# Substitutions in a minibinder against a GNAT family acetyltransferase

A phenylalanine in a surface loop offers a greasy foothold in a site otherwise rich in arginines and glutamates. It belongs to the target, a GNAT family acetyltransferase from the unclassified Microgenomates group, possibly shown here as a single domain. The binder is a helical protein of 63 residues. All structures and binding outcomes here are computed, not measured.

Target: MSEITIRKATIKDAEKLRELRLRLLKHYPDVYGTSYQAQVKHGLEETVKEIENYSRFGSAIFVAADKDKLVGMCRIEPTEDTEVAYAGRMGVLPEYLGKGVGKLLFDHRLTWAREYGYKKLTAIVRKKNTRAVAFLAKQGLKIISEGNYRGVPEWNLEMKIER

Starting binder: MLTPVELRIYRALLRLWDDGYLPEAYGFDASNEEQVAILREELEPFGITEEEIRAALRKLAAQ

Backbone model:
């Protein structure tokens, strides 16, 4: 079957990444903070800027590729503590669920974070997103507190990044 | 090198972009009044001032 490769996105991925993002937003309208309608009116330049903006100061976008097709993505982002990273948005196309793509993305991101010098990985997940909570717990993150962002209840999760 | 305040502002931008409250195409623009206003509202709980926000945006844009 197809071999899935994981790599850091570059601006050369902008067209395919835009297509992936739009499909994720359309299929999962209640999971992401932005919407398909908000993003579909943005051009390719918006995605180029996204890649550039998320490629600085300890941030990166990772993509999962099945040959020439992007089938998943995730991000890593800094926090105000230079040793602590935030595990940003992860999305996998519905036809690739249950094939281990999310774990491949997570493992690559964790390795990248370790090599960059991060010592802790954090995540914030809406309490209603029980699938994401279960996935992150399986990867080793633990709920440490709860919060609220613009009226939406959230879990704060973290794990140590071991050497 | 970014200070903890500048990192907090950068982190706020990343979240606002991800949640669709600001277009990524705005980038880092201290003269964009909409961006500054939204950042100020987002960062109020951290006691971060408008002056700090604009200074951080200028620094981020220069890099």
């Amino acid at each position: 079957m197809s071999e899935i490769t994981i790599r850091k996105a570059t601006i050369k991925d902008a067209e395919k990444l835009r297509e992936l993002r739009l499909r994720l937003l359309k299929h999962y309208p209640d999971v992401y903070g932005t919407s398909y309608q908000a993003q579909v009116k943005h051009g390719l330049e918006e995605t180029v800027k996204e890649i550039e903006n998320y490629s600085r100061f300890g941030s990166a976008i990772f993509v999962a590729a099945d040959k020439d097709k992007l089938v998943g993505m995730c991000r890593i982002e800094p926090t105000e503590d230079t040793e602590v990273a935030y595990a940003g948005r992860m999305g996998v196309l519905p036809e690739y669920l249950g094939k281990g793509v999310g774990k491949l993305l997570f493992d690559h991101r964790l390795t990248w974070a370790r090599e960059y010098g991060y010592k802790k990985l954090t995540a914030i997940v809406r309490k209603k997103n029980t699938r994401a909570v279960a996935f992150l717990a399986k990867q080793g993150l633990k709920i440490i507190s709860e919060g609220n962002y613009r009226g939406v209840p959230e879990w704060n999760l973290e794990m140590k990044i071991e050497r | 090198m970014l200070t903890p305040v500048e990192l907090r502002i950068y982190r706020a931008l990343l979240r606002l972009w991800d949640d669709g409250y600001l277009p990524e195409a705005y980038g880092f623009d201290a003269s964009n009044e909409e961006q500054v206003a939204i950042l100020r509202e987002e960062l109020e709980p951290f006691g971060i001032t408008e002056e700090e926000i604009r200074a951080a945006l200028r620094k981020l844009a220069a890099q």

The binder's first helix lies across the site, from target Phe57 and Glu80 to target Arg75 and Arg89, and its second helix meets target Tyr149 and Arg150. Each step makes substitutions in the incumbent, the best binder so far, and is compared with it.

## Step 1: Leu16Tyr and Gln63Met

Leu16Tyr with Gln63Met is predicted to be deleterious. Leu16, in the first helix, only grazes target Tyr149 and Arg150, and tyrosine finds no lasting partner. At the C-terminus, methionine keeps glutamine's backbone hydrogen bond to target Arg56 and its packing against Phe57. Nearby contacts shift without clearly explaining the loss.

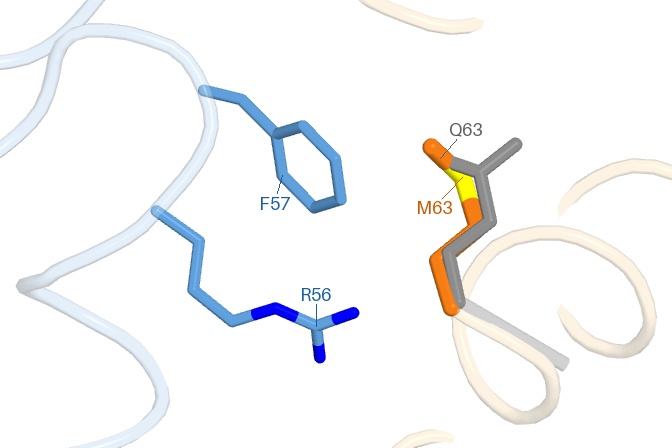
Gln63Met beside target Arg56 and Phe57, with the old side chain gray, the new one orange and target residues blue. These views use one predicted model apiece and draw its polar contacts as dashes; the text counts only contacts that most of the models share.

## Step 2: Asp19Glu and Glu42Asp

The prediction for Asp19Glu with Glu42Asp is beneficial. Asp19 rests against target Gly33, whereas the longer glutamate reaches a salt bridge with target Arg126. In the second helix, the shorter Asp42 still engages target Tyr149 and Arg150, and binder Ile38 and Glu41 join it at Arg150. Better charge pairing plausibly helps, though neither substitution can be credited alone. Both are carried forward.

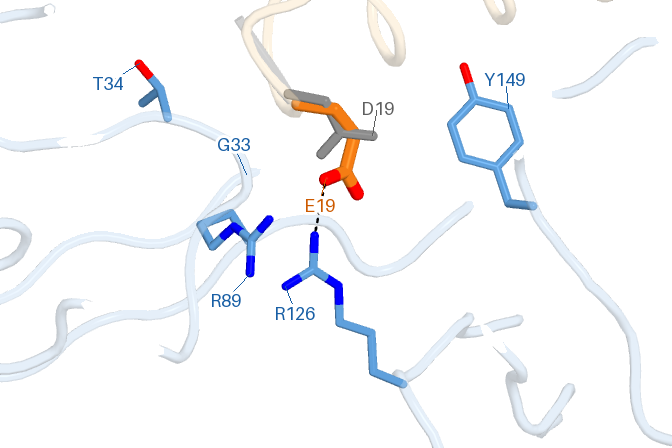
Asp19Glu with target Gly33, Thr34, Arg89, Arg126 and Tyr149.

## Step 3: Arg11Asp and Ile38Leu

Together, Arg11Asp and Ile38Leu are predicted to be deleterious. Arg11, midway along the first helix, lies against target Tyr86. Aspartate instead puts negative charge near target Glu77, where repulsion is likely. In the second helix, Leu38 retains little of isoleucine's contact with target Arg150.

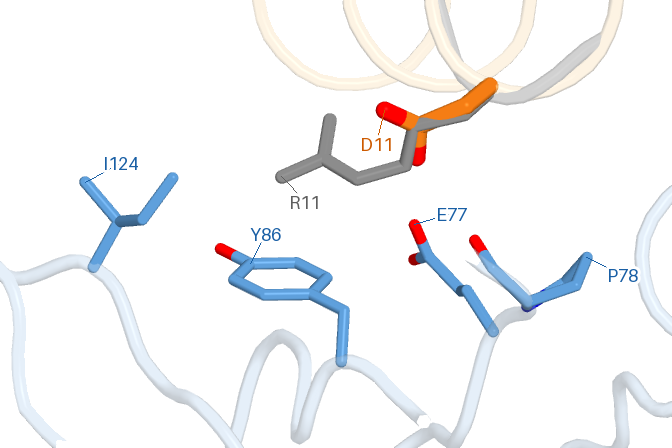
Arg11Asp with target Glu77, Pro78, Tyr86 and Ile124.

## Step 4: Leu14Phe, Leu16Gln and Glu24Tyr

Combining Leu14Phe, Leu16Gln and Glu24Tyr has a deleterious predicted effect. The new contacts look attractive: in the loop, Tyr24 removes a charge near target Glu46 and Glu50 and hydrogen-bonds to target Arg75, while Gln16 bonds to target Tyr149. Phe14 adds contact with target Pro78 but loses leucine's backbone hydrogen bond to target Tyr54, perhaps through a shift in the helix. Extra contacts do not guarantee a better design.

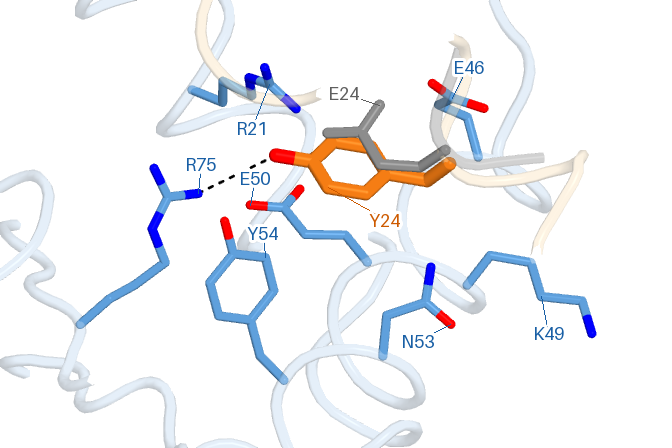
Glu24Tyr with target Glu46, Lys49, Glu50, Asn53, Tyr54 and Arg75.

## Step 5: Arg15Ser and Glu24Ser

Arg15Ser with Glu24Ser is predicted to be strongly deleterious. Arg15 extends from the first helix to lie against target Tyr149 and pair with Glu154, and serine is too short for either. Salt bridges from binder Glu19 and Glu41 also vanish. Ser24 bonds to target Glu46 without glutamate's like charge, so the missing arginine seems the likelier cause.

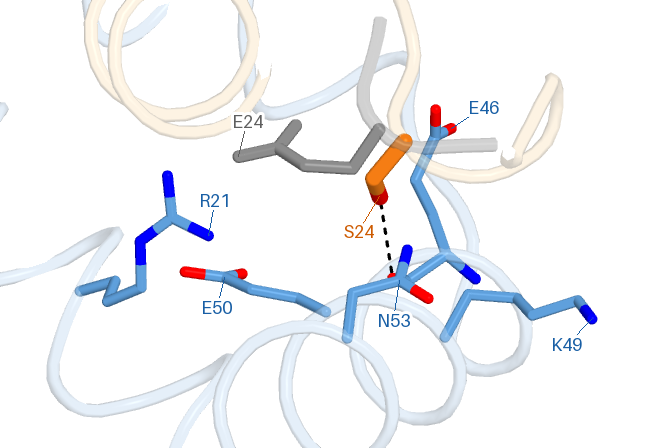
Glu24Ser with target Arg21, Glu46, Lys49, Glu50 and Asn53.

## Step 6: Arg11Lys and Tyr21Ile

Arg11Lys and Tyr21Ile come out neutral in the prediction. Lysine keeps the positive charge while trading target Tyr86 for Thr79. In the loop, Ile21 leans on target Arg150 as tyrosine does, suggesting that this contact needs no aromatic ring. The incumbent stays.

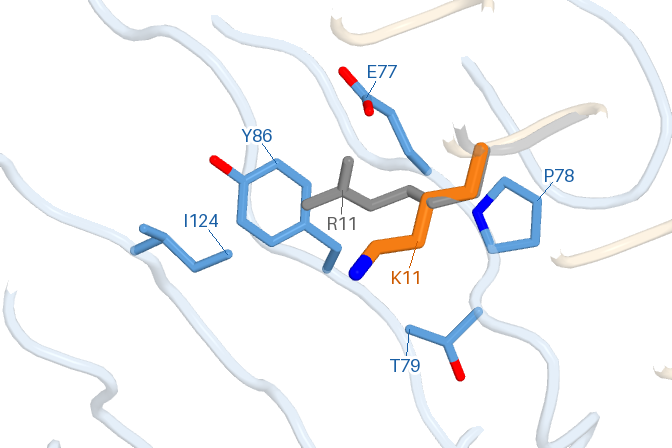
Arg11Lys with target Glu77, Pro78, Thr79, Tyr86 and Ile124.

## Step 7: Arg11Met and Ile38Leu

For Arg11Met with Ile38Leu, the predicted effect is neutral, and the incumbent is retained. Met11 leaves target Tyr86 for Thr79 and Glu80, and Leu38 exchanges packing for a backbone hydrogen bond to target Arg150. Since step 3 shares Leu38, its loss points to Asp11. Position 11 apparently accepts long side chains, positive or uncharged, but not a short acid.

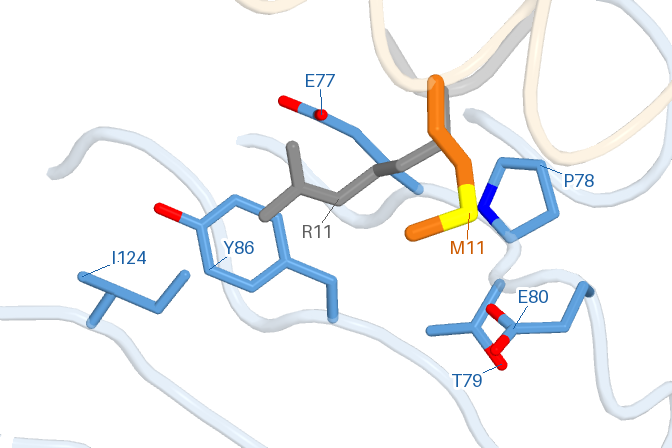
Arg11Met with target Glu77, Pro78, Thr79, Glu80 and Tyr86.

## Step 8: Leu7Lys and Tyr10Phe

Leu7Lys plus Tyr10Phe is predicted to be deleterious. Early in the first helix, Leu7 sits against target Pro78 and Glu80. Lysine moves off the proline toward Thr79 and makes no salt bridge with Glu80. Phe10 keeps target Pro78 but loses Phe57, along with tyrosine's hydrogen bonds to target Asn53, Arg56 and Ser59. Either substitution could be responsible.

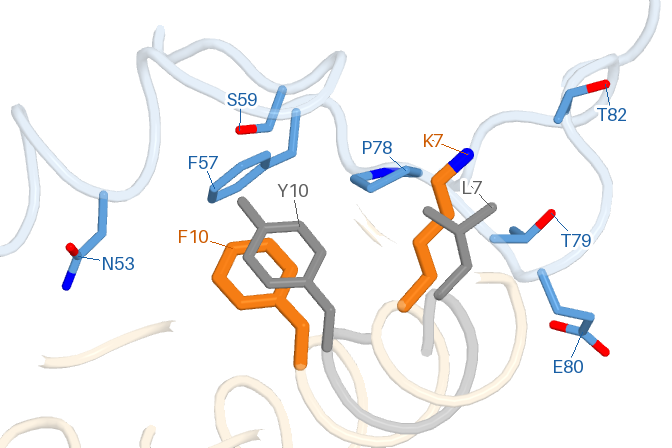
Tyr10Phe and Leu7Lys with target Asn53, Phe57, Ser59, Pro78, Thr79 and Glu80.

## Step 9: Leu2Arg and Leu7Lys

With Leu2Arg and Leu7Lys, the prediction is strongly deleterious. Near the N-terminus, Leu2 covers target Phe57, whereas arginine holds no stable contact. Lys7 touches only target Glu80. Replacing both leucines with charged residues probably weakens the hydrophobic hold at this end.

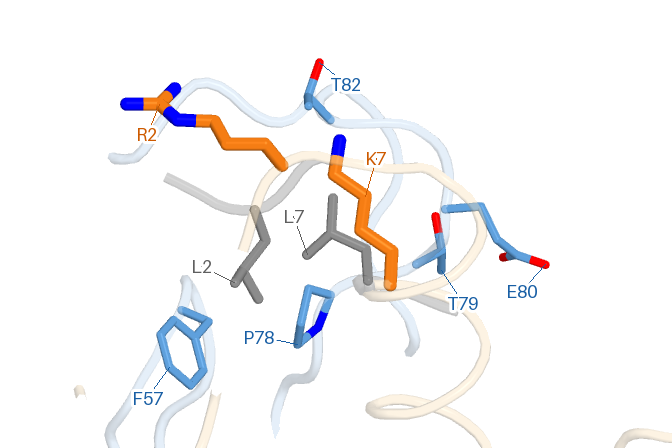
Leu7Lys and Leu2Arg with target Phe57, Pro78, Thr79, Glu80 and Thr82.

## Step 10: Leu7Asn, Gly27Ala and Leu60Gln

Leu7Asn, Gly27Ala and Leu60Gln are jointly predicted to be strongly deleterious. The binder cannot be placed reliably, so no new contacts can be read. In the incumbent, Gly27 in the loop just brushes target Asn53, while Leu7 and the third helix's Leu60 meet target Pro78 and Phe57, respectively. Making both leucines polar is a plausible cause.

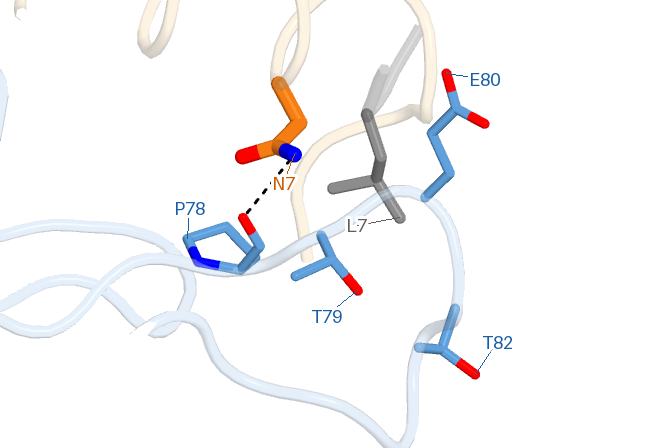
Leu7Asn with target Pro78, Thr79, Glu80 and Thr82.

## Step 11: Leu14Met and Arg15Gln

A deleterious effect is predicted for Leu14Met with Arg15Gln. Methionine still lies against target Tyr54 and Glu77 but, like Phe14, lacks the backbone hydrogen bond to Tyr54. Gln15 reaches target Tyr149 yet has no charge to pair with Glu154. Both losses may contribute.

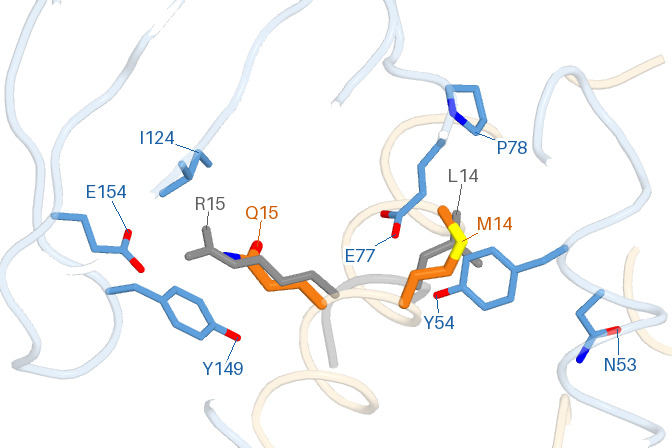
Leu14Met and Arg15Gln with target Tyr54, Glu77, Tyr149 and Glu154.

## Step 12: Gly27Gln and Phe28Leu

Gly27Gln with Phe28Leu is predicted to be beneficial, and both enter the incumbent. These loop residues contribute little directly: Gln27 skims target Glu46 and Lys49, and Leu28 makes lighter contact with target Asn53 than phenylalanine does. Farther away, binder Arg11 leaves target Tyr86 for Thr79 and a salt bridge with Glu80. The gain may be indirect, and the local contacts do not explain it.

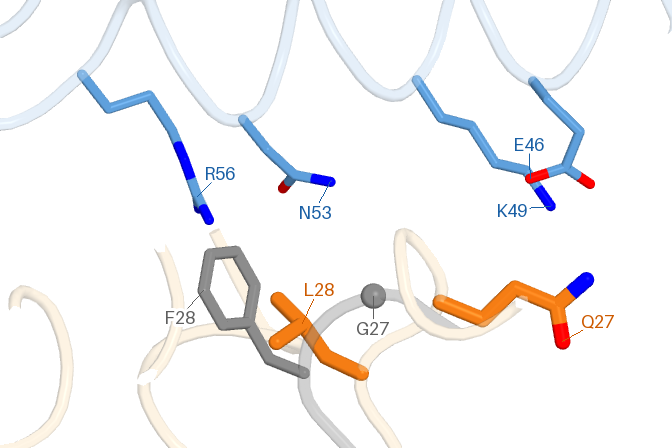
Phe28Leu and Gly27Gln with target Glu46, Lys49, Asn53 and Arg56.

## Step 13: Leu7Lys, Ala25Pro and Leu60Ile

The combination of Leu7Lys, Ala25Pro and Leu60Ile is predicted to be strongly deleterious. Lys7 again gives up target Pro78. In the loop, Pro25 reaches target His42, where alanine has no regular partner. Ile60 preserves leucine's backbone hydrogen bond to target Arg56 and its contact with Phe57. Of the three, only the lysine visibly sacrifices a contact.

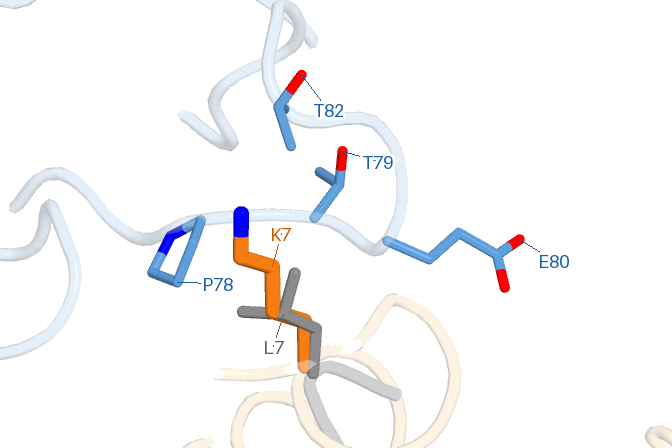
Leu7Lys with target Pro78, Thr79, Glu80 and Thr82.

## Step 14: Tyr10Phe, Ala25Pro and Leu60Ile

Tyr10Phe, Ala25Pro and Leu60Ile together give a beneficial prediction, and all are carried forward. Phe10 loses tyrosine's hydrogen bonds but stays against both target Phe57 and Pro78. Pro25 meets target His42 and may stiffen the loop, binder Tyr26 gains contact with target Glu46, and Ile60 holds leucine's contacts.

The gain cannot be assigned to one substitution. However, all three also occur in steps 8 or 13, which implicates Lys7 in those losses.

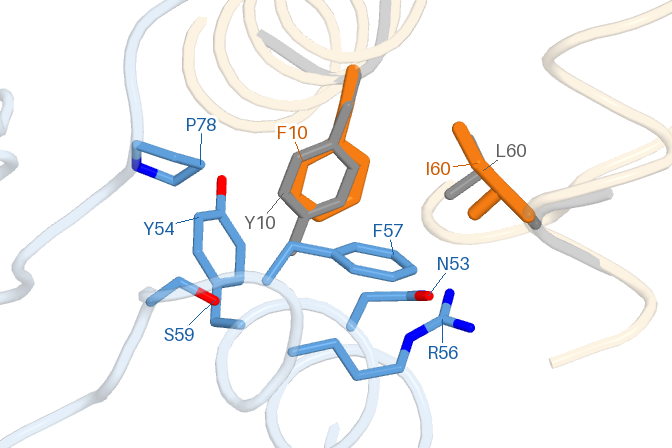
Tyr10Phe and Leu60Ile with target Asn53, Arg56, Phe57, Ser59 and Pro78.

## Step 15: Leu7Ile and Leu16Phe

Leu7Ile with Leu16Phe is predicted to be strongly deleterious. No trustworthy binding arrangement emerges, leaving the cause uncertain. Isoleucine branches closer to the backbone and may fit poorly where leucine meets target Pro78 and Glu80. Alternatively, a ring may be unwelcome at the peripheral position 16, as Tyr16 also accompanies a loss.

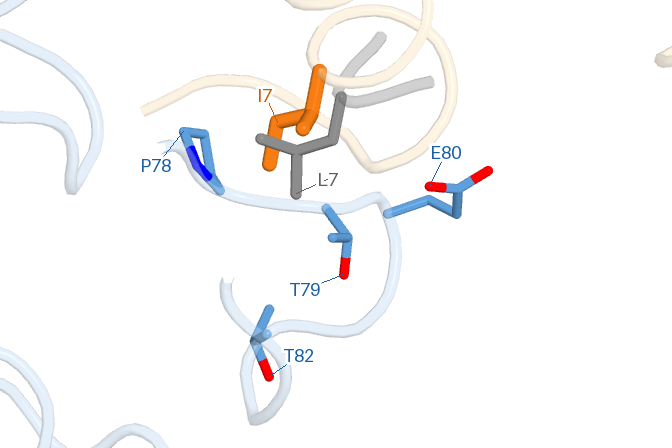
Leu7Ile with target Pro78, Thr79, Glu80 and Thr82.

## Step 16: Leu7Met and Gln63Pro

The predicted effect of Leu7Met with Gln63Pro is strongly deleterious. Met7 keeps target Pro78 and Glu80 and adds Thr79, while Pro63 abandons glutamine's contact with target Phe57. That lost contact or methionine's greater flexibility could matter, but the contacts hardly account for so large a drop.

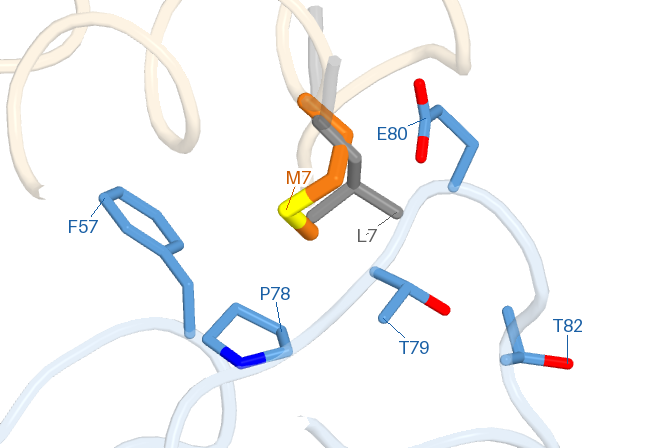
Leu7Met with target Phe57, Pro78, Thr79, Glu80 and Thr82.

## Step 17: Trp17Gln, Pro25Ala and Ile60Phe

Trp17Gln, Pro25Ala and Ile60Phe are predicted to be strongly deleterious as a set. Glutamine largely loses the contact that Trp17 makes from the first helix with target Asn53, and Ala25 lets go of target His42. Phe60 still meets target Arg56 and Phe57. Earlier incumbents carry Ala25, so losing the tryptophan or adding bulk at position 60 may matter more.

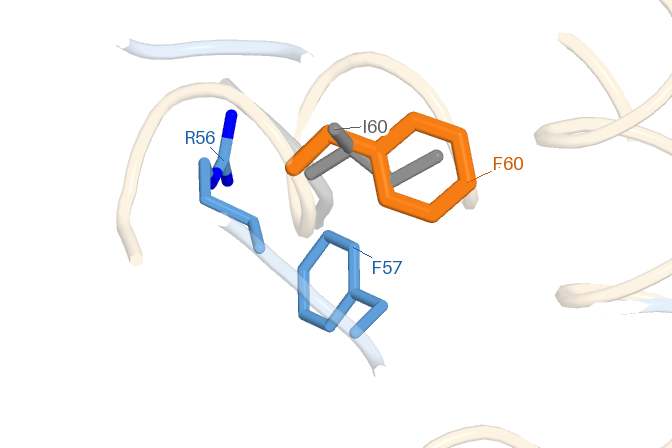
Ile60Phe with target Arg56 and Phe57.

## Step 18: Arg8Ala, Leu14Met and Asp18Leu

For Arg8Ala, Leu14Met and Asp18Leu, a strongly deleterious result is predicted. The binder's position becomes too uncertain to interpret. In the incumbent, Arg8 pairs with target Glu80, Leu14 lies against target Tyr54, and Asp18 bridges target Arg75 and Arg89. Alanine and leucine cannot form salt bridges, so the first helix probably loses charged anchors at both ends.

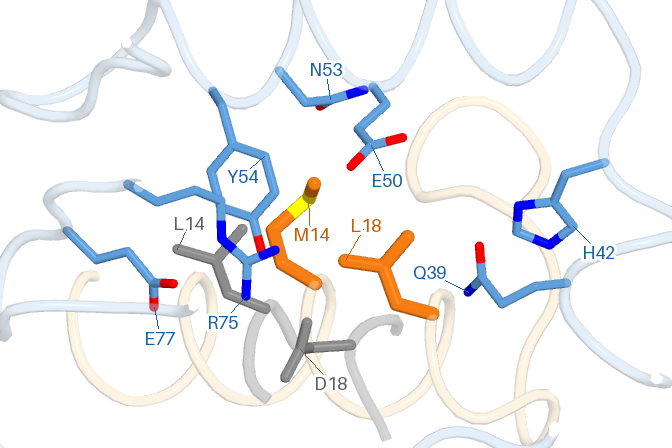
Asp18Leu and Leu14Met with target Glu50, Asn53, Tyr54, Arg75 and Glu77.

## The final design

The best design is the incumbent from step 14, carrying Tyr10Phe, Asp19Glu, Ala25Pro, Gly27Gln, Phe28Leu, Glu42Asp and Leu60Ile. It is predicted to be far better than the starting binder, and its interface is modelled with confidence.

Final binder: MLTPVELRIFRALLRLWDEGYLPEPYQLDASNEEQVAILREDLEPFGITEEEIRAALRKIAAQ

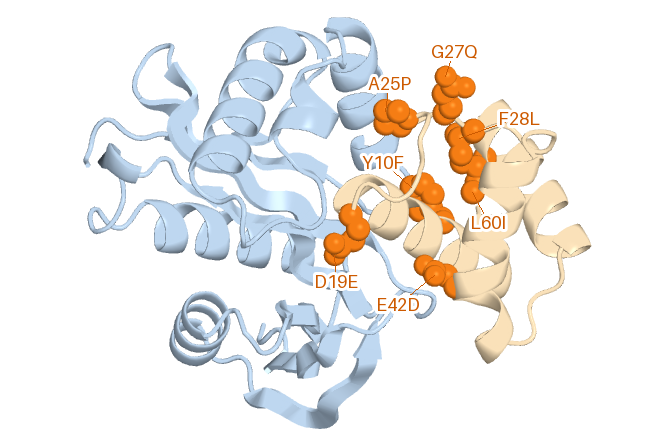
The final complex, with the target pale blue, the binder pale orange and side chains that differ from the start as orange spheres.

## What this target wants from a binder

The predictions favor hydrophobic cover for target Phe57 and Pro78, supplied by binder Leu2, Leu7, Phe10 and Ile60. Every design replacing Leu7 fares worse, even with isoleucine or methionine, although each carries other substitutions too. Mid-interface, the favored arrangement has binder Leu14 and Tyr26 against target Tyr54, Trp17 against target Asn53, and Pro25 against target His42.

The predictions also favor matched charges. Binder Arg8 and Arg15 face target Glu80 and Glu154, respectively. Binder Asp18 pairs with target Arg75 and Arg89, Glu19 with target Arg126, and Glu41 and Asp42 with target Arg150. Binder position 11 tolerates arginine, lysine or methionine, and position 21 tyrosine or isoleucine.

The predictions disfavor aspartate at binder position 11 and, less certainly because substitutions come in groups, aromatic rings at position 16, polar replacements for the hydrophobic anchors, and removal of the charges at positions 8, 15 and 18.